Designing a minibinder for an Escherichia coli RHS repeat protein

How do you get helices to grip a surface made mostly of β-strands? This site on an RHS repeat protein from Escherichia coli displays a broad spread of leucines, isoleucines, tyrosines and tryptophans, with charged residues among them. A binder has to cover that uneven, greasy surface without crowding it, while giving nearby charges either a partner or access to water.

The target sequence is: RHSPAGRVEKFEYNAAHGQLSRYTAADGAEWQYCYDERGLLSNITDPAGQTWTQQCDERGLPVSLVSPQGEETRLAYTPQGLLSGIFRQDERRLGIEYDHHNRPETLTDVMVGEHHTEYSGHDLP

The starting design is a 66-residue minibinder: SEAENAMRLMRMILKALKNRGRDESVIGMFIAPSIYRQFLENSDDPEDIEKVREVFDEVIAELANS

Computed backbone of the complex, before any changes:
Amino acid sequence: RHSPAGRVEKFEYNAAHGQLSRYTAADGAEWQYCYDERGLLSNITDPAGQTWTQQCDERGLPVSLVSPQGEETRLAYTPQGLLSGIFRQDERRLGIEYDHHNRPETLTDVMVGEHHTEYSGHDLP
Amino acid sequence: SEAENAMRLMRMILKALKNRGRDESVIGMFIAPSIYRQFLENSDDPEDIEKVREVFDEVIAELANS
């Protein structure tokens, strides 16, 4: 059967774990997600063949992301293992705070270019 | 609920990182799977899993095309 990969986006998942293994955009650009034997994301390869990699801590949480050019993004977590910060060039680019029930409550988003955005943790459902 | 927390966090990440250039998009493309995996470690409800996966797929596509 024909493949419309160049005109229809496609998601492919590995059968063993149901994890995304390849995404093909409508223009045919392919992204590849590679996982290690623990099921932890190890690297992403972009359509040009360049690879971003990640290191995880002992809990399996990503703590460092490295671009093909060697630029590092660091990730910080609460003691409960919830993402609390993304840091680039010694600056927090994104901060997340959680309430006592570990619900995301406040987001600080310096990357929007002005001031942080806050969520109330008290939403319907 | 764990599903609501995961979906909310993934959407917050998407909003913060989309349309910021390739590096920011790829950062999001690493973070979303981590959020999804943490959710799966804490939930086995098939309906919640499907909801969270739909948001995960949306986030990946949005970042890849941003």

Every structure here is a prediction, and every binding outcome is inferred from those structures rather than measured.

The binder starts with three helices on the target. Helix 1 lies against the target's Leu94, Pro104 and Leu107. Helix 2 covers a hydrophobic stretch that includes the target's Trp31, Trp52 and Leu65, and forms salt bridges to its Asp46 and Arg88. Helix 3 meets the target's Phe11, Tyr13 and Tyr23. Each design below adds a mutation to the best design so far and is compared with it.

1. I31V, in helix 2, leaves predicted binding about the same. The binder's Ile31 touches the target's Leu75, Leu83 and Ile86, while valine, a carbon shorter, reaches only Leu83. Polar contacts shift too: binder Arg20 gains a salt bridge to target Asp109, and binder Glu24 loses one to target Arg93. The changes may offset each other, and isoleucine stays.

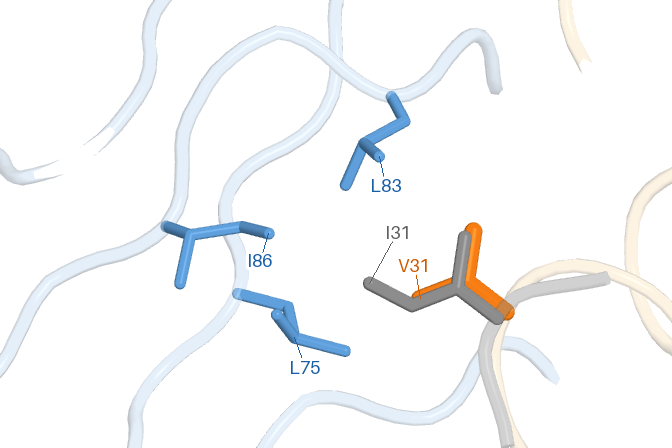
I31V is shown with the old side chain in gray, the new one in orange, and the target's Leu75, Leu83 and Ile86 in blue. Only one of the repeated predictions is pictured each time, with dashes for its possible hydrogen bonds; the text counts only contacts that most of the models share.

2. With F30V, one position earlier, predicted affinity is essentially unchanged. The binder's Phe30 spans a wide patch that includes the target's Leu41, Ile44, Trp52, Gln54 and Leu65. Valine keeps the aliphatic partners and adds the target's Pro62, but loses the rest. The aromatic ring therefore seems dispensable, although shrinking to valine brings no advantage and is not carried forward.

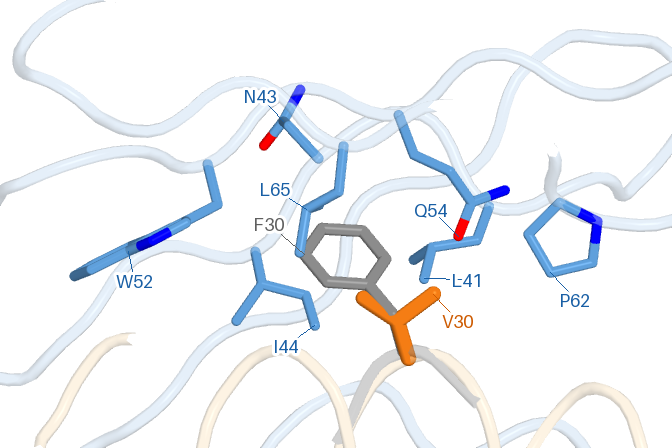
F30V is shown among the target's Leu41, Ile44, Trp52, Pro62 and Leu65.

3. I27L, also in helix 2, makes the design neither more nor less likely to bind, by the model. Both isomers rest against the target's Leu65, Thr73 and Ile86. Leucine loses touch with the target's Arg88, as does binder Asp23, which gains a hydrogen bond to target Trp52. The patch appears to accept either branching pattern, and the binder keeps Ile27.

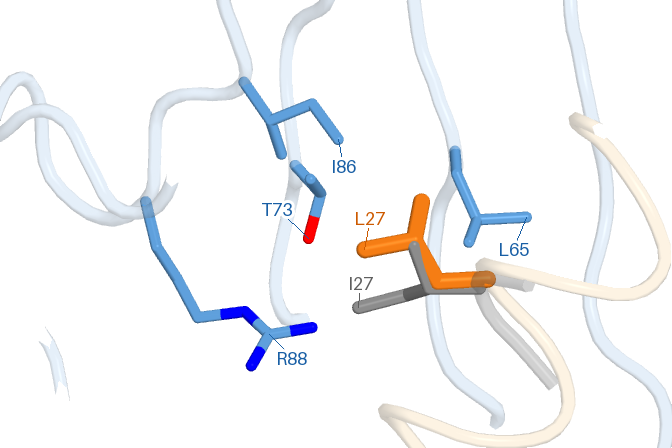
I27L appears beside the target's Leu65, Thr73, Ile86 and Arg88.

4. Q38H, toward the end of helix 2, has no clear effect on predicted binding. Glutamine touches the target's Leu61 and hydrogen-bonds to the backbone of its Gly81. Histidine gives up both and leans on the target's Leu82 instead. This looks like an even trade along the target's loops, so the starting design remains the best so far.

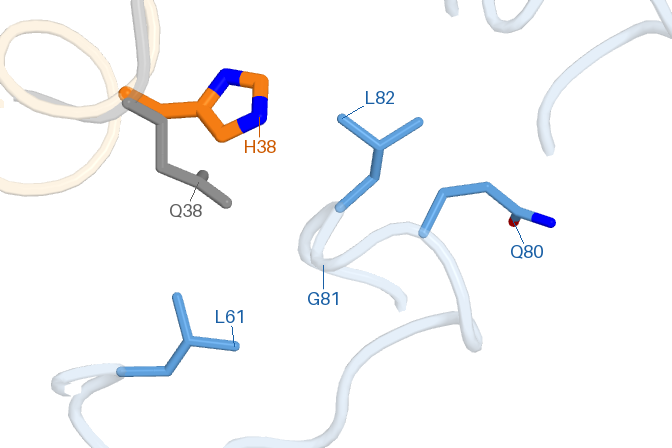
Q38H is drawn with the target's Leu61, Gln80, Gly81 and Leu82.

5. F30M is predicted to strengthen binding. Methionine meets the target's Leu41, Ile44, Trp52, Thr53, Gln54 and Leu65, which is phenylalanine's footprint without Asn43. Elsewhere, the binder's Val26 and Ile60 pick up the target's Ile44 and Phe11, respectively, while binder Met29 and Pro33 lose some packing. Methionine is longer than valine and more flexible than phenylalanine, so it may reach across this patch while following its shape more closely. F30M is carried forward.

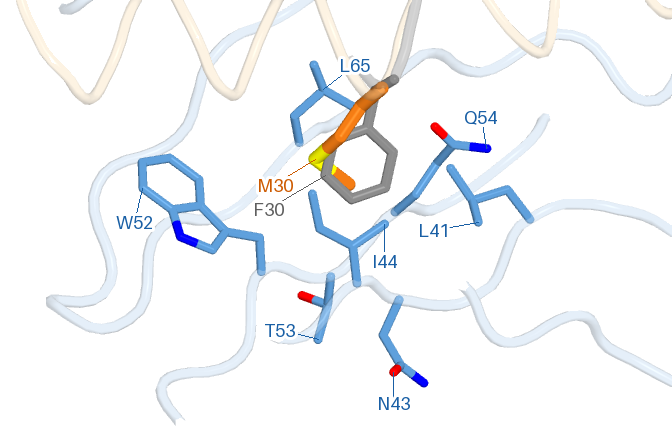
F30M is shown with the target's Leu41, Asn43, Ile44, Trp52, Thr53, Gln54 and Leu65.

6. A61L, in helix 3, gives about the same predicted affinity as the best design so far. The binder's Ala61 sits against the target's Tyr23, whereas leucine contacts the target's Glu9. The larger hydrophobic group thus swaps an aromatic neighbor for a charged one, which may be why it adds nothing. Alanine is retained.

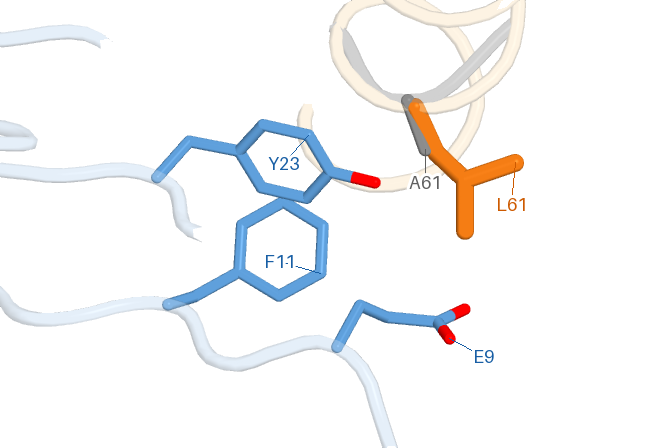
A61L appears with the target's Glu9, Phe11 and Tyr23.

7. After K15R, in helix 1, predicted binding holds steady. The binder's Lys15 has no consistent partner at this stage, while arginine lies against the target's His115 and hydrogen-bonds to it. Such a bond has to compete with water and restrain a long side chain, so its net value may be small. Lysine stays.

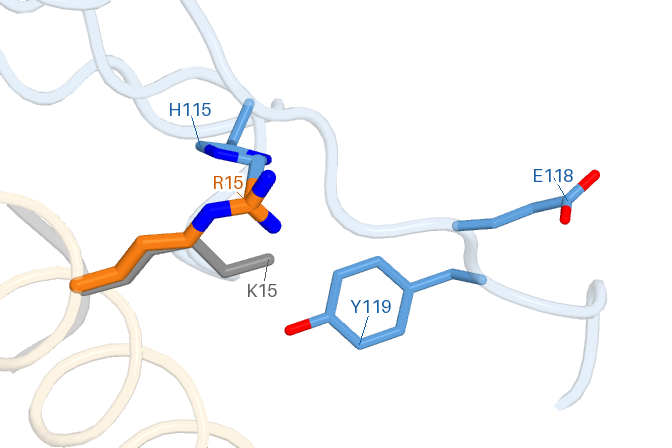
K15R is drawn near the target's His115, Glu118 and Tyr119.

8. L17M, also in helix 1, makes the design more likely to bind, by the model. Leucine has no lasting contact with the target, and methionine only grazes the target's Ile86 and Arg93. Meanwhile, the salt bridge from binder Arg22 to target Asp46 disappears. These contacts do not explain the gain. The best design so far now carries F30M+L17M.

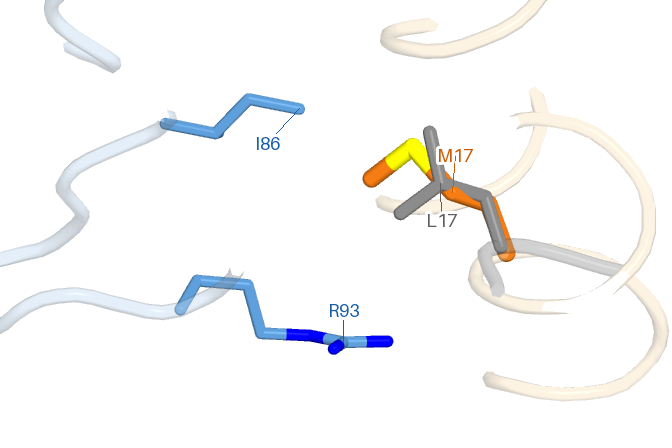
L17M is shown beside the target's Ile86 and Arg93.

9. M30F, which restores the original residue while keeping L17M, is predicted to weaken binding. The ring touches the same target residues as methionine, plus Asn43, and binder Arg22 regains its salt bridge. However, binder Val26 parts from target Ile44, binder Asp23 parts from target Trp52, and the backbone of binder Met29 loses a hydrogen bond to target Tyr33. The rigid ring may make helix 2 sit less comfortably. Methionine is now preferred over phenylalanine in two backgrounds, and it stays.

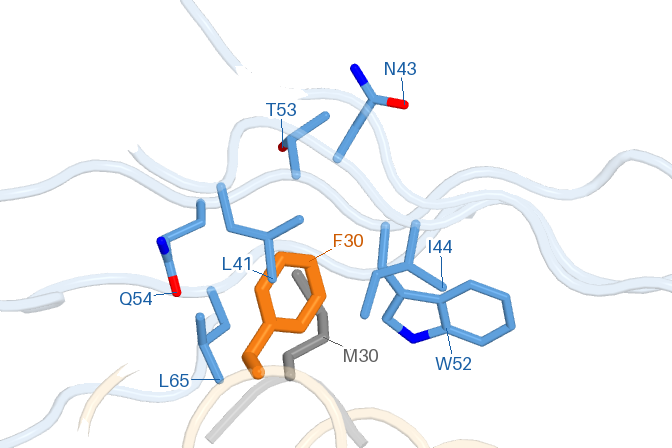
M30F appears among the target's Leu41, Asn43, Ile44, Trp52, Thr53, Gln54 and Leu65.

10. Q38R leaves predicted affinity where it was. Arginine keeps glutamine's hydrogen bond to the backbone of the target's Gly81 and adds one to that of its Gln80. Next door, though, the binder's Arg37 loses its bonds to the backbone of the target's Arg38 and Gly39. The gains and losses plausibly cancel, and the binder keeps Gln38.

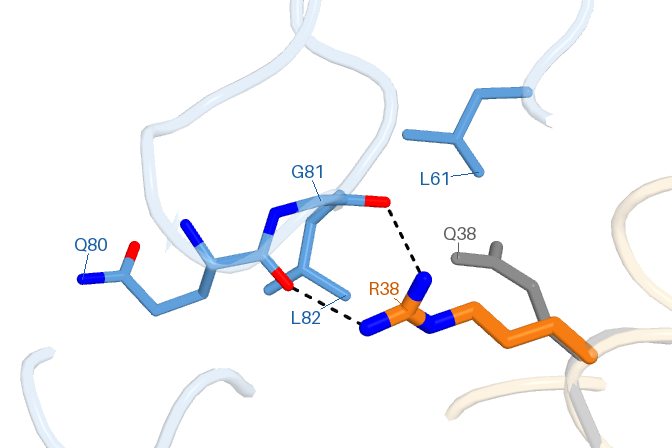
Q38R is shown with the target's Leu61, Gln80, Gly81 and Leu82.

11. With D57A, in helix 3, predicted binding is about unchanged. Aspartate touches the target's Phe11 and hydrogen-bonds to its Tyr13, while alanine keeps only the Phe11 contact. Binder Arg37 again loses its bonds to the target backbone. The bond to Tyr13 seems to contribute little, perhaps because water serves both groups nearly as well. The mutation is not kept.

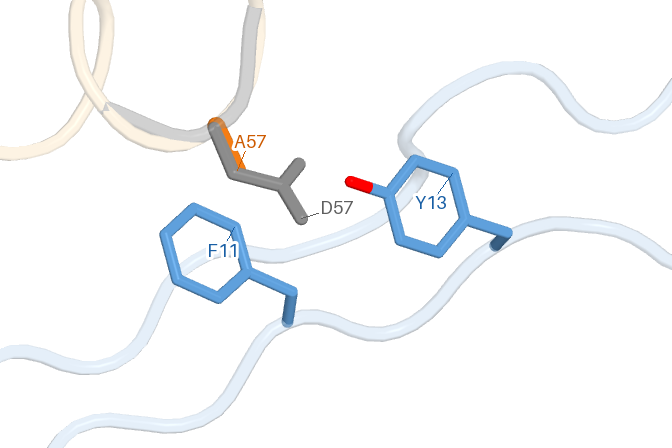
D57A is drawn next to the target's Phe11 and Tyr13.

12. E58L, the next position in helix 3, is predicted neither to strengthen nor to weaken binding. Neither glutamate nor leucine makes a persistent contact with the target. A hydrophobic side chain generally helps binding when it has something to bury itself against, and this one apparently does not. Glutamate remains.

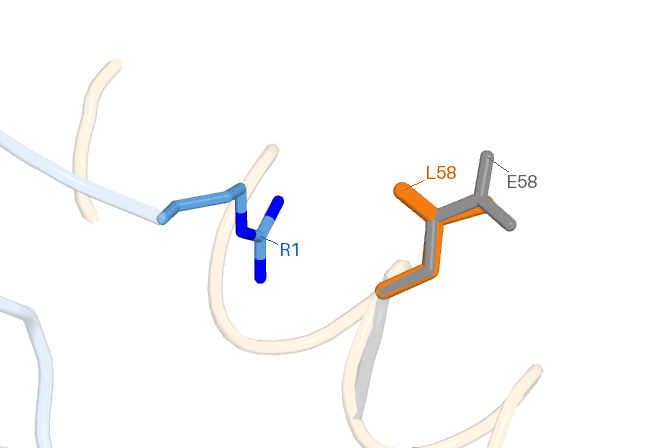
E58L is shown with the target's Arg1.

13. For A16V, in helix 1, predicted affinity is lower. Alanine nestles against the target's Leu94, and its backbone hydrogen-bonds to the target's Arg93. Valine keeps Leu94 and reaches the target's Leu107, but the hydrogen bond is gone. Farther along the helix, binder Asn5 loses the target's Arg103 and Pro104, and binder Leu9 loses the target's Ile96. The bulkier, β-branched residue may nudge helix 1 out of position, so alanine stays.

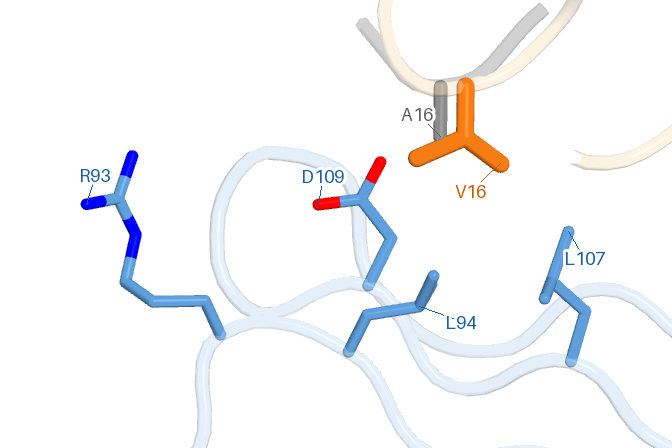
A16V appears with the target's Arg93, Leu94, Leu107 and Asp109.

14. D23E, early in helix 2, makes little difference to predicted binding. Both acids touch the target's Trp52, form a salt bridge with its Arg88 and sit near the like charge of its Glu71. The extra methylene preserves the attraction without removing the likely repulsion. The binder keeps Asp23.

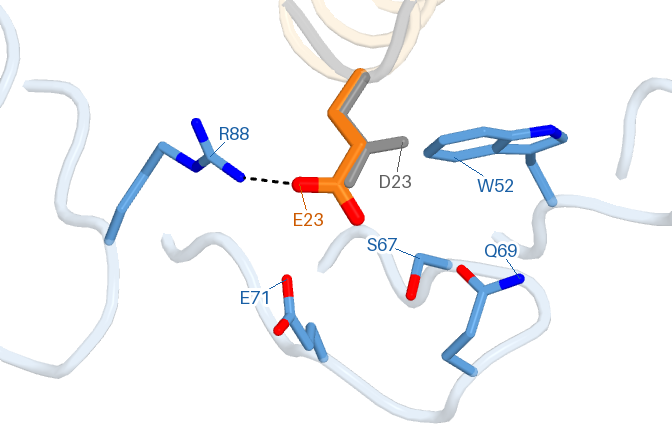
D23E is drawn with the target's Trp52, Ser67, Gln69, Glu71 and Arg88.

15. A64F, near the end of helix 3, is predicted to weaken binding greatly. Alanine lies against the target's Tyr23 and Trp31, and phenylalanine meets the same residues, while the neighboring binder Asn65 loses its hydrogen bond to Tyr23. Aromatic rings often pair well, but only when there is room. The likeliest reading is that a methyl group already fills this space and a ring crowds it. The mutation is dropped.

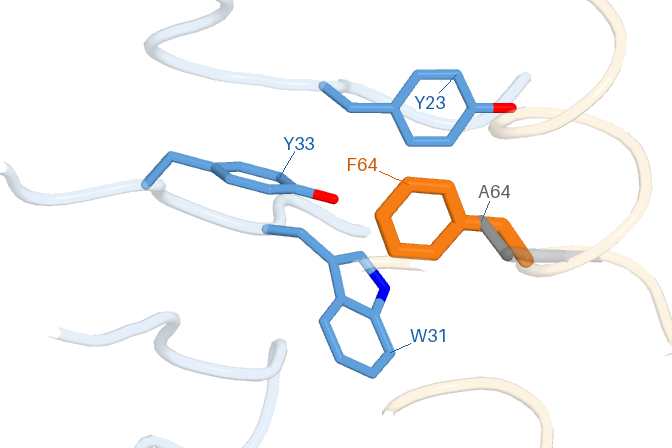
A64F is shown beside the target's Tyr23, Trp31 and Tyr33.

16. With P33L, in the middle of helix 2, predicted binding is improved. Proline touches only the target's Tyr33, whereas leucine also reaches its Leu41. Binder Arg22 recovers its salt bridge to target Asp46, though other contacts are lost, including the backbone hydrogen bond from binder Met29 to target Tyr33. Leucine may help by covering more hydrophobic surface, by supplying the helical backbone NH that proline lacks, or both. The mutation is kept.

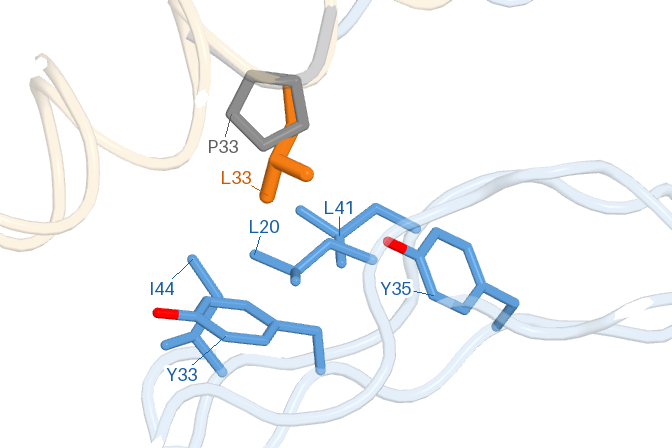
P33L appears among the target's Leu20, Tyr33, Tyr35, Leu41 and Ile44.

The best design overall is L17M+F30M+P33L. Its predicted affinity is much higher than that of the starting design, and its interface is modelled with confidence.

Its sequence is: SEAENAMRLMRMILKAMKNRGRDESVIGMMIALSIYRQFLENSDDPEDIEKVREVFDEVIAELANS

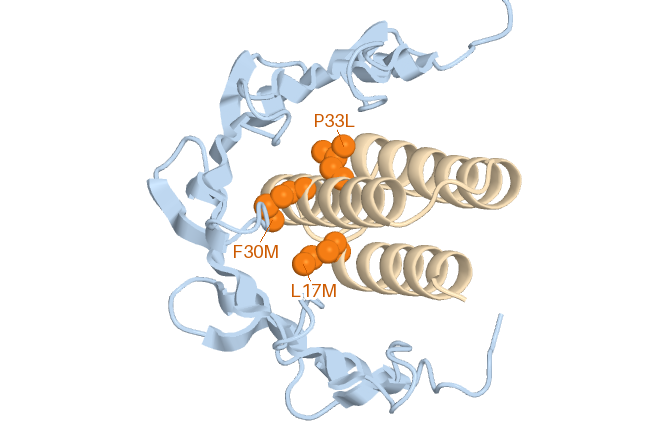
The whole final complex is shown with the target in pale blue, the binder in pale orange and the side chains of L17M+F30M+P33L as orange spheres.

The predictions favor a binder whose central helix lays adaptable hydrophobic side chains across the target's strands. The binder's Val26, Ile27, Met29, Met30, Ile31 and Leu33 form this core. Methionine is the preferred residue of those tried at position 30, and leucine is preferred to proline at 33, while 27 and 31 tolerate the similar aliphatic residues tried there. Beside the core, binder Arg22 pairs with target Asp46, and binder Asp23 and Glu24 pair with target Arg88, although these bridges come and go without tracking the outcomes.

On the flanks, the binder's Leu9, Met12, Phe56 and Ile60 supply further hydrophobic contact. Methionine is favored at 17, where it rests on the target's Leu94 in the final model. Positions 16 and 64 appear to need small side chains, so the main thing to avoid is bulk where those alanines meet the target, above all against its Tyr23 and Trp31. The predictions offer no reward for extra hydrogen bonds at binder positions 15 and 38, or for leucine at 58 and 61. They favor a well-fitted hydrophobic center, with small residues where the flanking helices lie closest to the target.